How do you get a small protein to hold on to a surface that is part charged, part greasy and part loop? That is the problem posed by this site on a glutaredoxin-family arsenate reductase from Spirochaetaceae. A loop carrying tryptophan, methionine and aspartates runs between an arginine-bearing helix and a glutamate-rich one, so a partner has to deal with both signs of charge and with the nonpolar groups in between.

The target's sequence is: MIPQIIGTKKSAAFRRCLRFCKERGITVQERDLYAQPLQPGELDTIAAGCGGMEALIDTDSKSYRQRGFAWMDYDPREELLEDPGLLRQPLVRCDRGVCLDPGEAELKKLLL

The starting design, a 64-residue minibinder, is: SKEERIERITRSYLRAISEVREALEAVVENGGEGSEEAKEEAKELEEELYEAFVYNMERVLASQ

All structures and binding effects here come from computation, not measurement.

The binder's first helix brings Arg5, Arg8 and Arg15 to the target's acidic residues, and Ser12 to its loop. The second helix lays Leu45 and Leu49 against the target's Trp71, and Ala52, Tyr55, Asn56 and Arg59 around its Arg67. Each mutant makes one change to the parent, meaning the best design so far.

## Mutant 1: Y55N

My read on Y55N is probably no real difference in predicted affinity. The binder's Tyr55 rests against the target's Gln66 and Arg67, which the shorter asparagine only grazes. Meanwhile, the binder's Arg59 picks up a salt bridge to the target's Asp83. Either the ring contributes little or the new bridge offsets its loss. The starting design remains the parent.

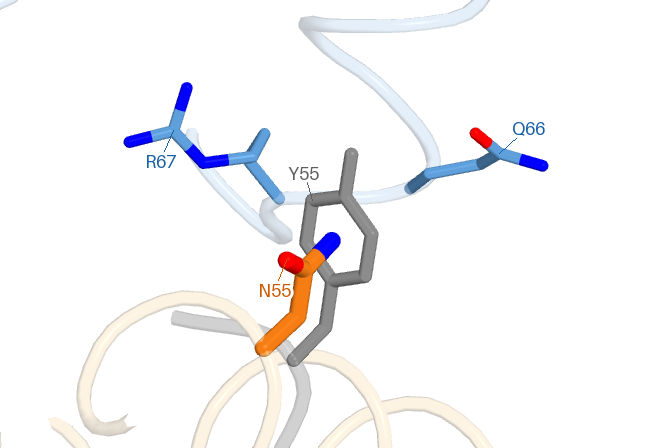
Y55N beside Gln66 and Arg67, with the old side chain in gray, the new one in orange and target residues in blue. The close-ups each come from a single predicted structure, whose polar contacts are dashed; some don't hold up in repeat predictions, and the text doesn't count them.

## Mutant 2: Y13R

Y13R, applied to this binder, yields a looser predicted binder. Tyr13, on the first helix, only brushes the target's Met72, yet with arginine there the complex has no reliable modelled arrangement. So light a contact doesn't explain the loss, though a charge may be unwelcome beside methionine.

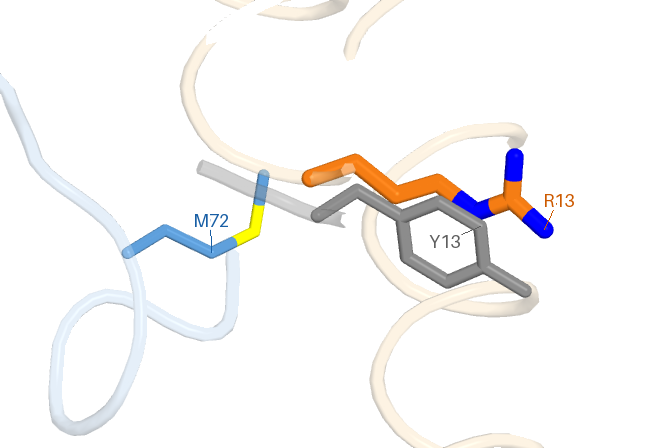
Y13R with the target's Met72.

## Mutant 3: N56I

If you make N56I, predicted binding goes down sharply. The binder's Asn56 lies against the target's Arg67 and hydrogen-bonds to both its backbone and its side chain. Isoleucine's hydrocarbon side chain can do neither, which may be why this mutant finds no convincing placement.

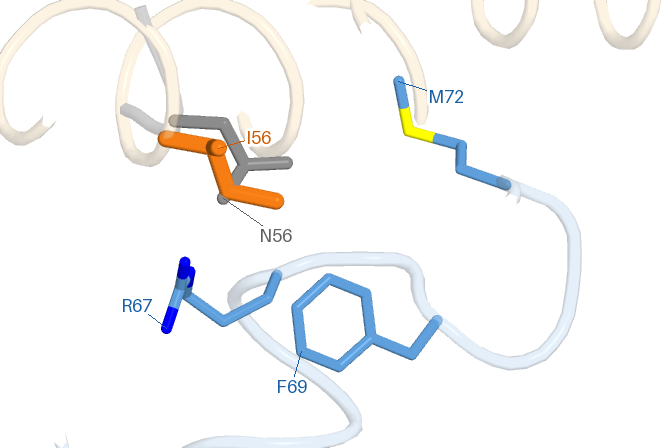
N56I laid onto the parent's pose, with the target's Arg67, Phe69 and Met72.

## Mutant 4: S12Q

Against the target, the S12Q variant is predicted to perform worse than the parent. The binder's Ser12 sits against the target's Met72 and Asp73. Glutamine keeps the Met72 contact and hydrogen-bonds to the Asp73 backbone, while the binder's Tyr55 gains a hydrogen bond to Gln66. But the binder's Arg5 loses its salt bridge to Glu78, suggesting that the longer side chain unsettles the first helix.

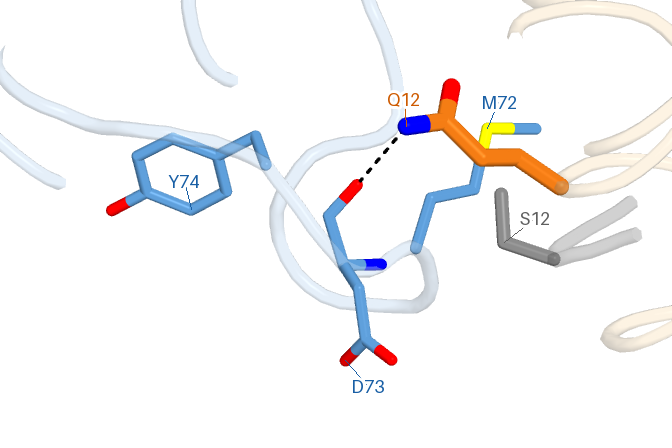
S12Q with the target's Met72, Asp73 and Tyr74.

## Mutant 5: S12I

Incorporating S12I is expected to reduce affinity severely. Where serine fits against the target's Met72 and Asp73, isoleucine leaves the binding mode uncertain. A greasy group ought to suit methionine, so the likelier trouble is branched bulk in a tight space.

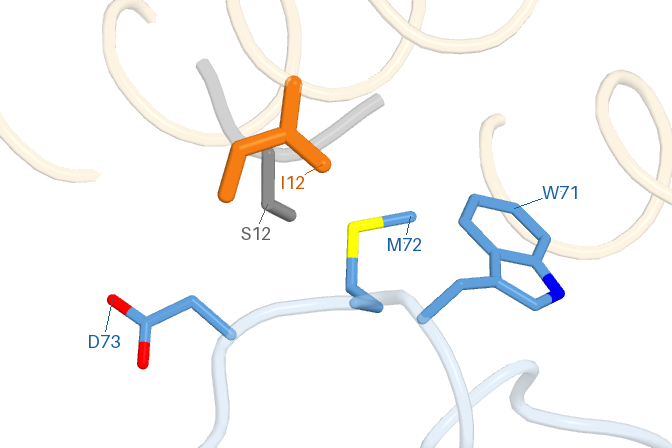
S12I with the target's Trp71, Met72 and Asp73.

## Mutant 6: R5N

R5N probably leaves the binder holding the target less tightly, by prediction. The binder's Arg5 forms salt bridges with the target's Glu78 and Glu82. Asparagine, short and neutral, makes no lasting contact, and the binder's Arg8 loses its bridge to Glu78 too. This acidic patch seems to call for reach and positive charge.

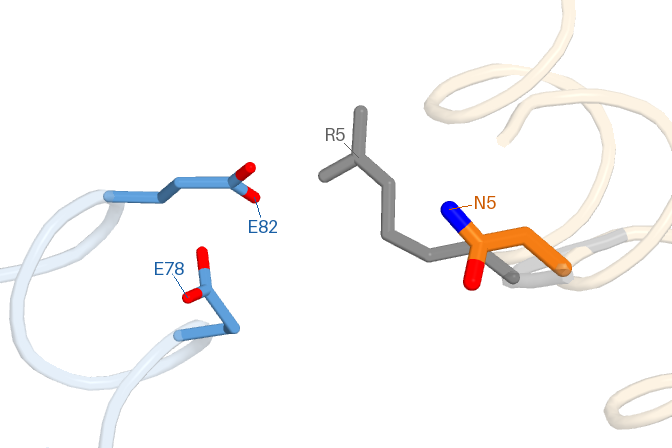
R5N with the target's Glu78 and Glu82.

## Mutant 7: A52G

My read on A52G is a likely loss in predicted affinity. The methyl group of the binder's Ala52 nestles against the target's Arg67, and without it the complex cannot be modelled with confidence. Glycine also tends to destabilize helices, so both packing and helix stability may suffer.

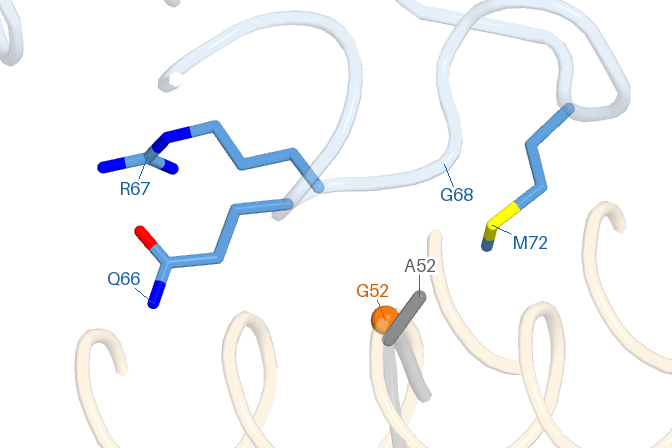
A52G with the target's Gln66, Arg67, Gly68 and Met72.

## Mutant 8: S12A

Applied to this binder, S12A yields a tighter predicted binder. Alanine touches the target's Met72 and Asp73 just as serine does. Elsewhere, the binder's Arg5 adds a salt bridge to Glu79, while its Asn56 loses the hydrogen bond to the Arg67 side chain and its Arg59 stops leaning on Arg67.

Alanine plausibly helps by staying small, favoring a helix and shedding a hydroxyl that is costly to bury. S12A is carried forward in the new parent.

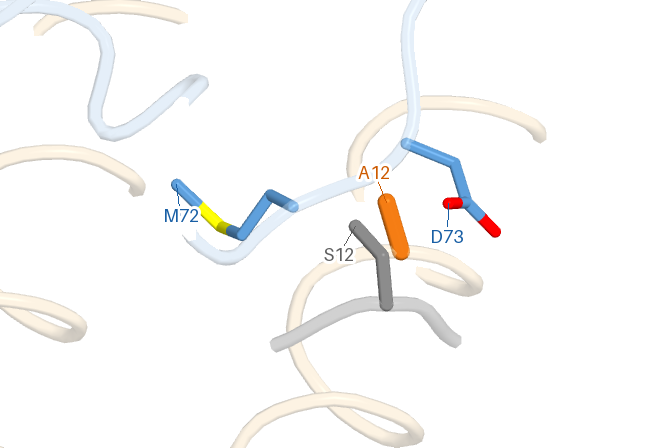
S12A with the target's Met72 and Asp73.

## Mutant 9: Y13K

Make Y13K, and predicted binding drops steeply. In this parent, the binder's Tyr13 lies properly against the target's Met72, whereas the lysine mutant has no dependable docking position. As with arginine, a flexible, charged chain appears to be a poor substitute for an aromatic ring.

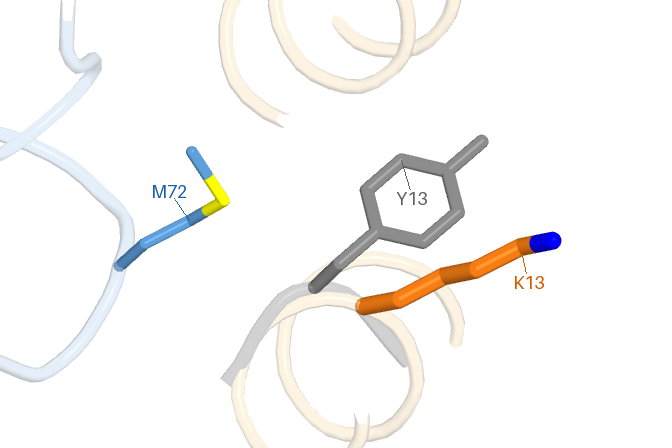
Y13K laid onto the parent's pose, with the target's Met72.

## Mutant 10: R5N on the Ala12 parent

Against the target, this R5N variant is predicted to perform far worse than the parent. The binder's Arg5 now pairs with the target's Glu78, Glu79 and Glu82, despite lying near the like-charged Arg67. With asparagine, no trustworthy complex emerges. The penalty is larger than before, perhaps because the arginine now does more work.

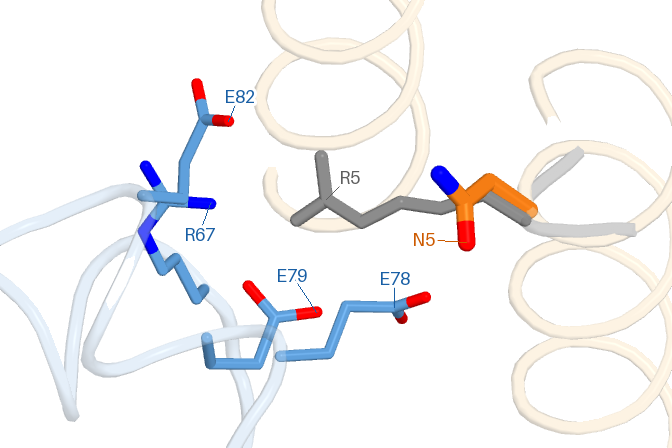
R5N laid onto the parent's pose, with the target's Arg67, Glu78, Glu79 and Glu82.

## Mutant 11: A52E

Incorporating A52E is predicted to reduce affinity greatly. Glutamate might look like a natural partner for the target's Arg67, but alanine's close contact gives way to an unresolved binding mode. Taken with the glycine result, this suggests a spot that needs a methyl group and has little room for a larger, charged one.

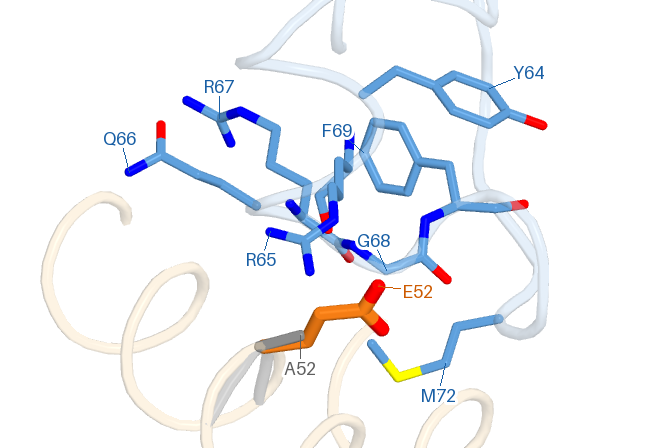
A52E laid onto the parent's pose, with the target's Tyr64 through Phe69 and Met72.

## Mutant 12: N56E

N56E probably leaves the binder holding on far less tightly in the model. Glutamate does form a salt bridge with the target's Arg67, but it gives up asparagine's hydrogen bond to that residue's backbone and sits near the like-charged Glu79. The binder's Arg5 and Tyr13 also lose their packing against Glu78 and Met72, respectively. A carboxylate cannot donate a hydrogen bond as an amide can, and the new bridge apparently doesn't make up for that.

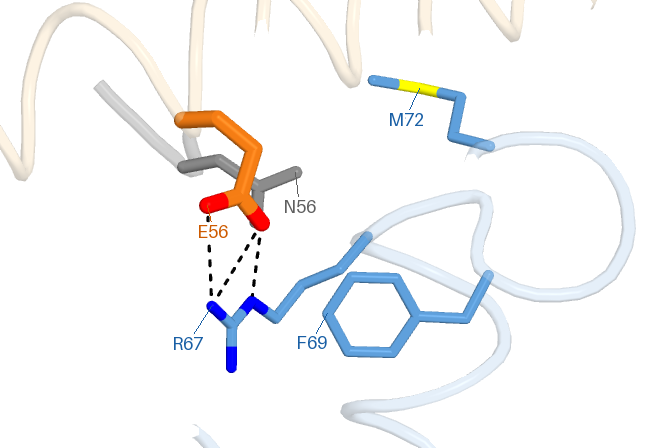
N56E with the target's Arg67, Phe69 and Met72.

## Mutant 13: E48Y

My read on E48Y is probably a gain in predicted affinity. Glu48, on the binder's second helix, has no persistent contact with the target. Tyrosine settles against the target's Gly68 and Trp71 and hydrogen-bonds to the Arg65 backbone. The chemistry looks well matched: glycine leaves room for a ring, tryptophan offers an aromatic neighbor, and the hydroxyl finds a polar partner. The parent now carries S12A/E48Y.

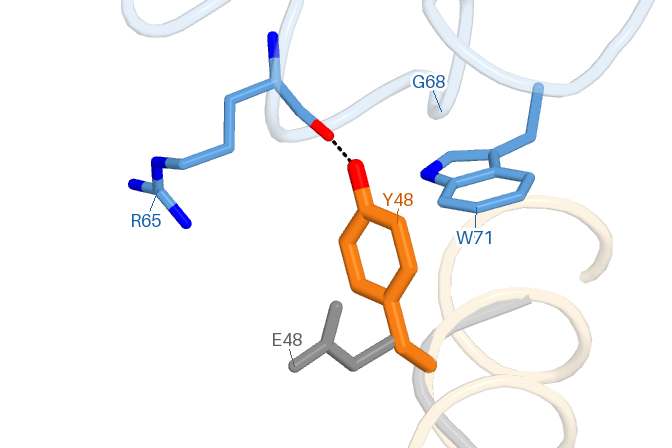
E48Y with the target's Arg65, Gly68 and Trp71.

## Mutant 14: N56Q

N56Q, applied to this binder, yields predicted binding equivalent to the parent's. Glutamine keeps both the packing against the target's Arg67 and the hydrogen bond to its backbone. The binder's Tyr55 gains a hydrogen bond to Gln66, its Arg59 loses a salt bridge to Glu82, and its Arg5 is no longer near Arg67. The amide seems to matter more than its exact reach. The parent keeps Asn56.

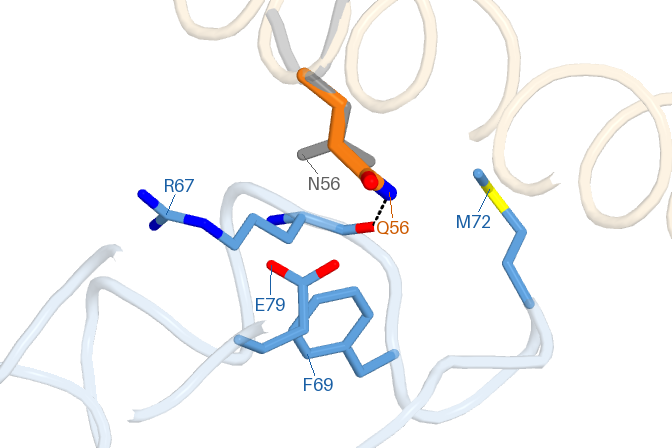
N56Q with the target's Arg67, Phe69, Met72 and Glu79.

## Mutant 15: Y48Q

If you make Y48Q, predicted binding goes down. Glutamine just skims the target's Trp71, losing tyrosine's contact with Gly68 and its hydrogen bond to the Arg65 backbone. The binder's Arg59 also lets go of Glu82. This suggests that tyrosine contributes through its own contacts, beyond simply replacing a negative charge.

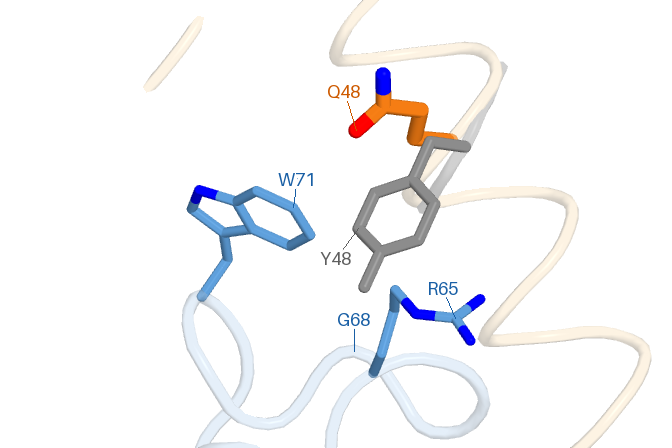
Y48Q with the target's Arg65, Gly68 and Trp71.

## Mutant 16: L45Y

Against the target, the L45Y variant is expected to perform much worse than the parent. The binder's Leu45 makes a nonpolar contact with the target's Trp71, but tyrosine leaves the binder without a well-defined placement. The longer, stiffer side chain may not fit this side of the tryptophan.

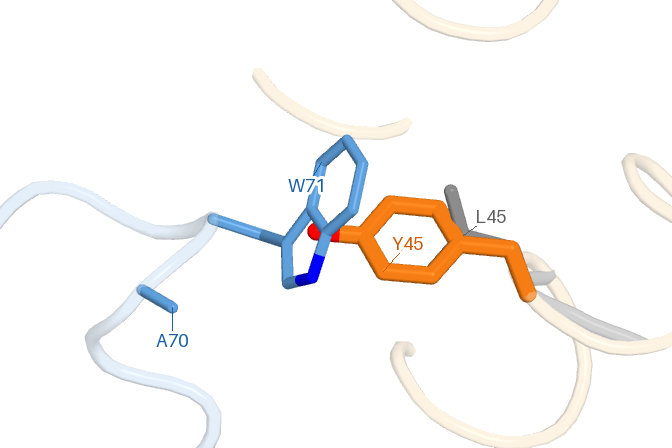
L45Y laid onto the parent's pose, with the target's Ala70 and Trp71.

## Mutant 17: A12L

Incorporating A12L should cut predicted affinity heavily. Leucine keeps alanine's contact with the target's Asp73 but loses Met72. The binder's Arg15 also loses its salt bridge to Asp73, and its Leu49 comes away from Met72. Although the binder's Asn56 and Arg59 regain contacts with Arg67, the extra bulk appears to pry the helices off the loop.

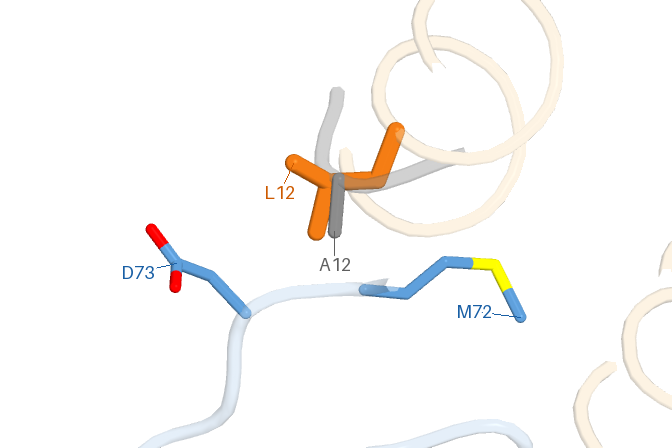
A12L with the target's Met72 and Asp73.

## Mutant 18: N56S

N56S probably weakens the binder's predicted hold. Serine hardly reaches the target's Arg67, so asparagine's packing and backbone hydrogen bond both disappear. Being polar is apparently not enough without the length to span the gap.

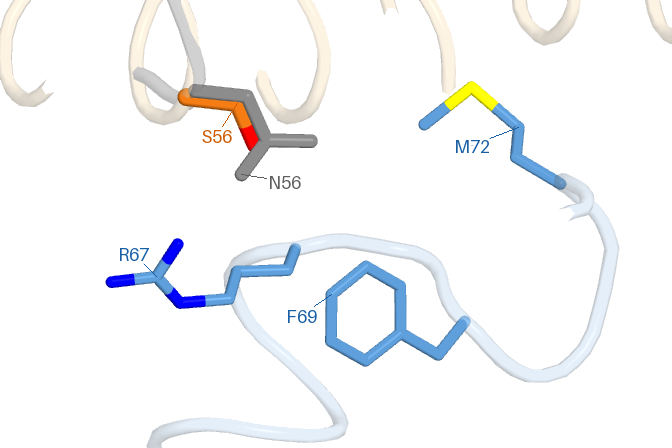
N56S with the target's Arg67, Phe69 and Met72.

## Mutant 19: A12Q

My read on A12Q is a large loss in predicted affinity. Glutamine keeps alanine's contacts with the target's Met72 and Asp73 and adds a hydrogen bond to the Asp73 backbone. The binder's Asn56 gains a hydrogen bond to Arg67, and its Arg59 meets Arg67 and Asp83. These contacts don't explain the result, but it fits the pattern that every larger residue tried here does worse.

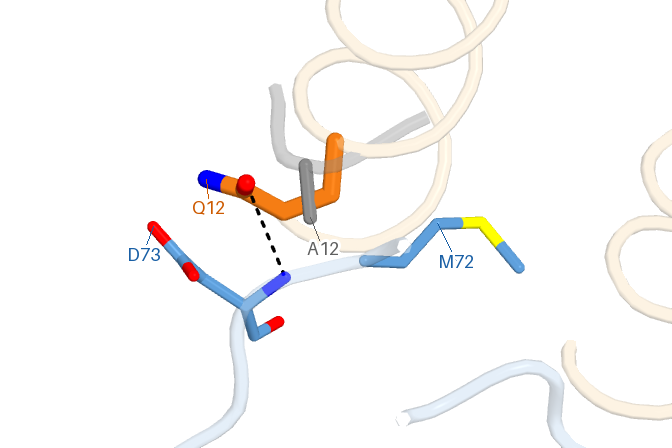
A12Q with the target's Met72 and Asp73.

## What this target wants

The best design is S12A/E48Y, with a confidently modelled interface and predicted binding far better than the starting design's.

Its sequence is: SKEERIERITRAYLRAISEVREALEAVVENGGEGSEEAKEEAKELEEYLYEAFVYNMERVLASQ

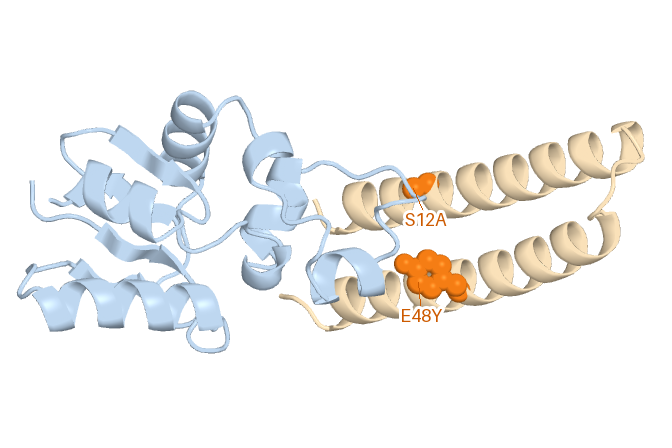
The final complex, with the target in pale blue, the binder in pale orange and the side chains that differ from the start as orange spheres.

On the binder's first helix, the predictions favor a long, positive side chain at position 5, facing the target's Glu78, Glu79 and Glu82. Arg8 and Arg15 add salt bridges to the target's Glu78 and Asp73, though neither is varied here. Beside the target's Met72, position 12 does best as alanine, and position 13 prefers tyrosine to a positive charge.

On the second helix, they favor leucine at 45 against the target's Trp71, and tyrosine at 48, where it also reaches the target's backbone. Around the target's Arg67, they favor alanine at 52 and an amide at 56, either asparagine or glutamine. Position 55 seems more forgiving.

The changes to avoid, by these predictions, are bulk at 12, tyrosine at 45, glycine at 52, and glutamate at 52 or 56, however tempting the nearby arginine looks. A new hydrogen bond or salt bridge seems to pay only when its side chain fits and the existing contacts survive.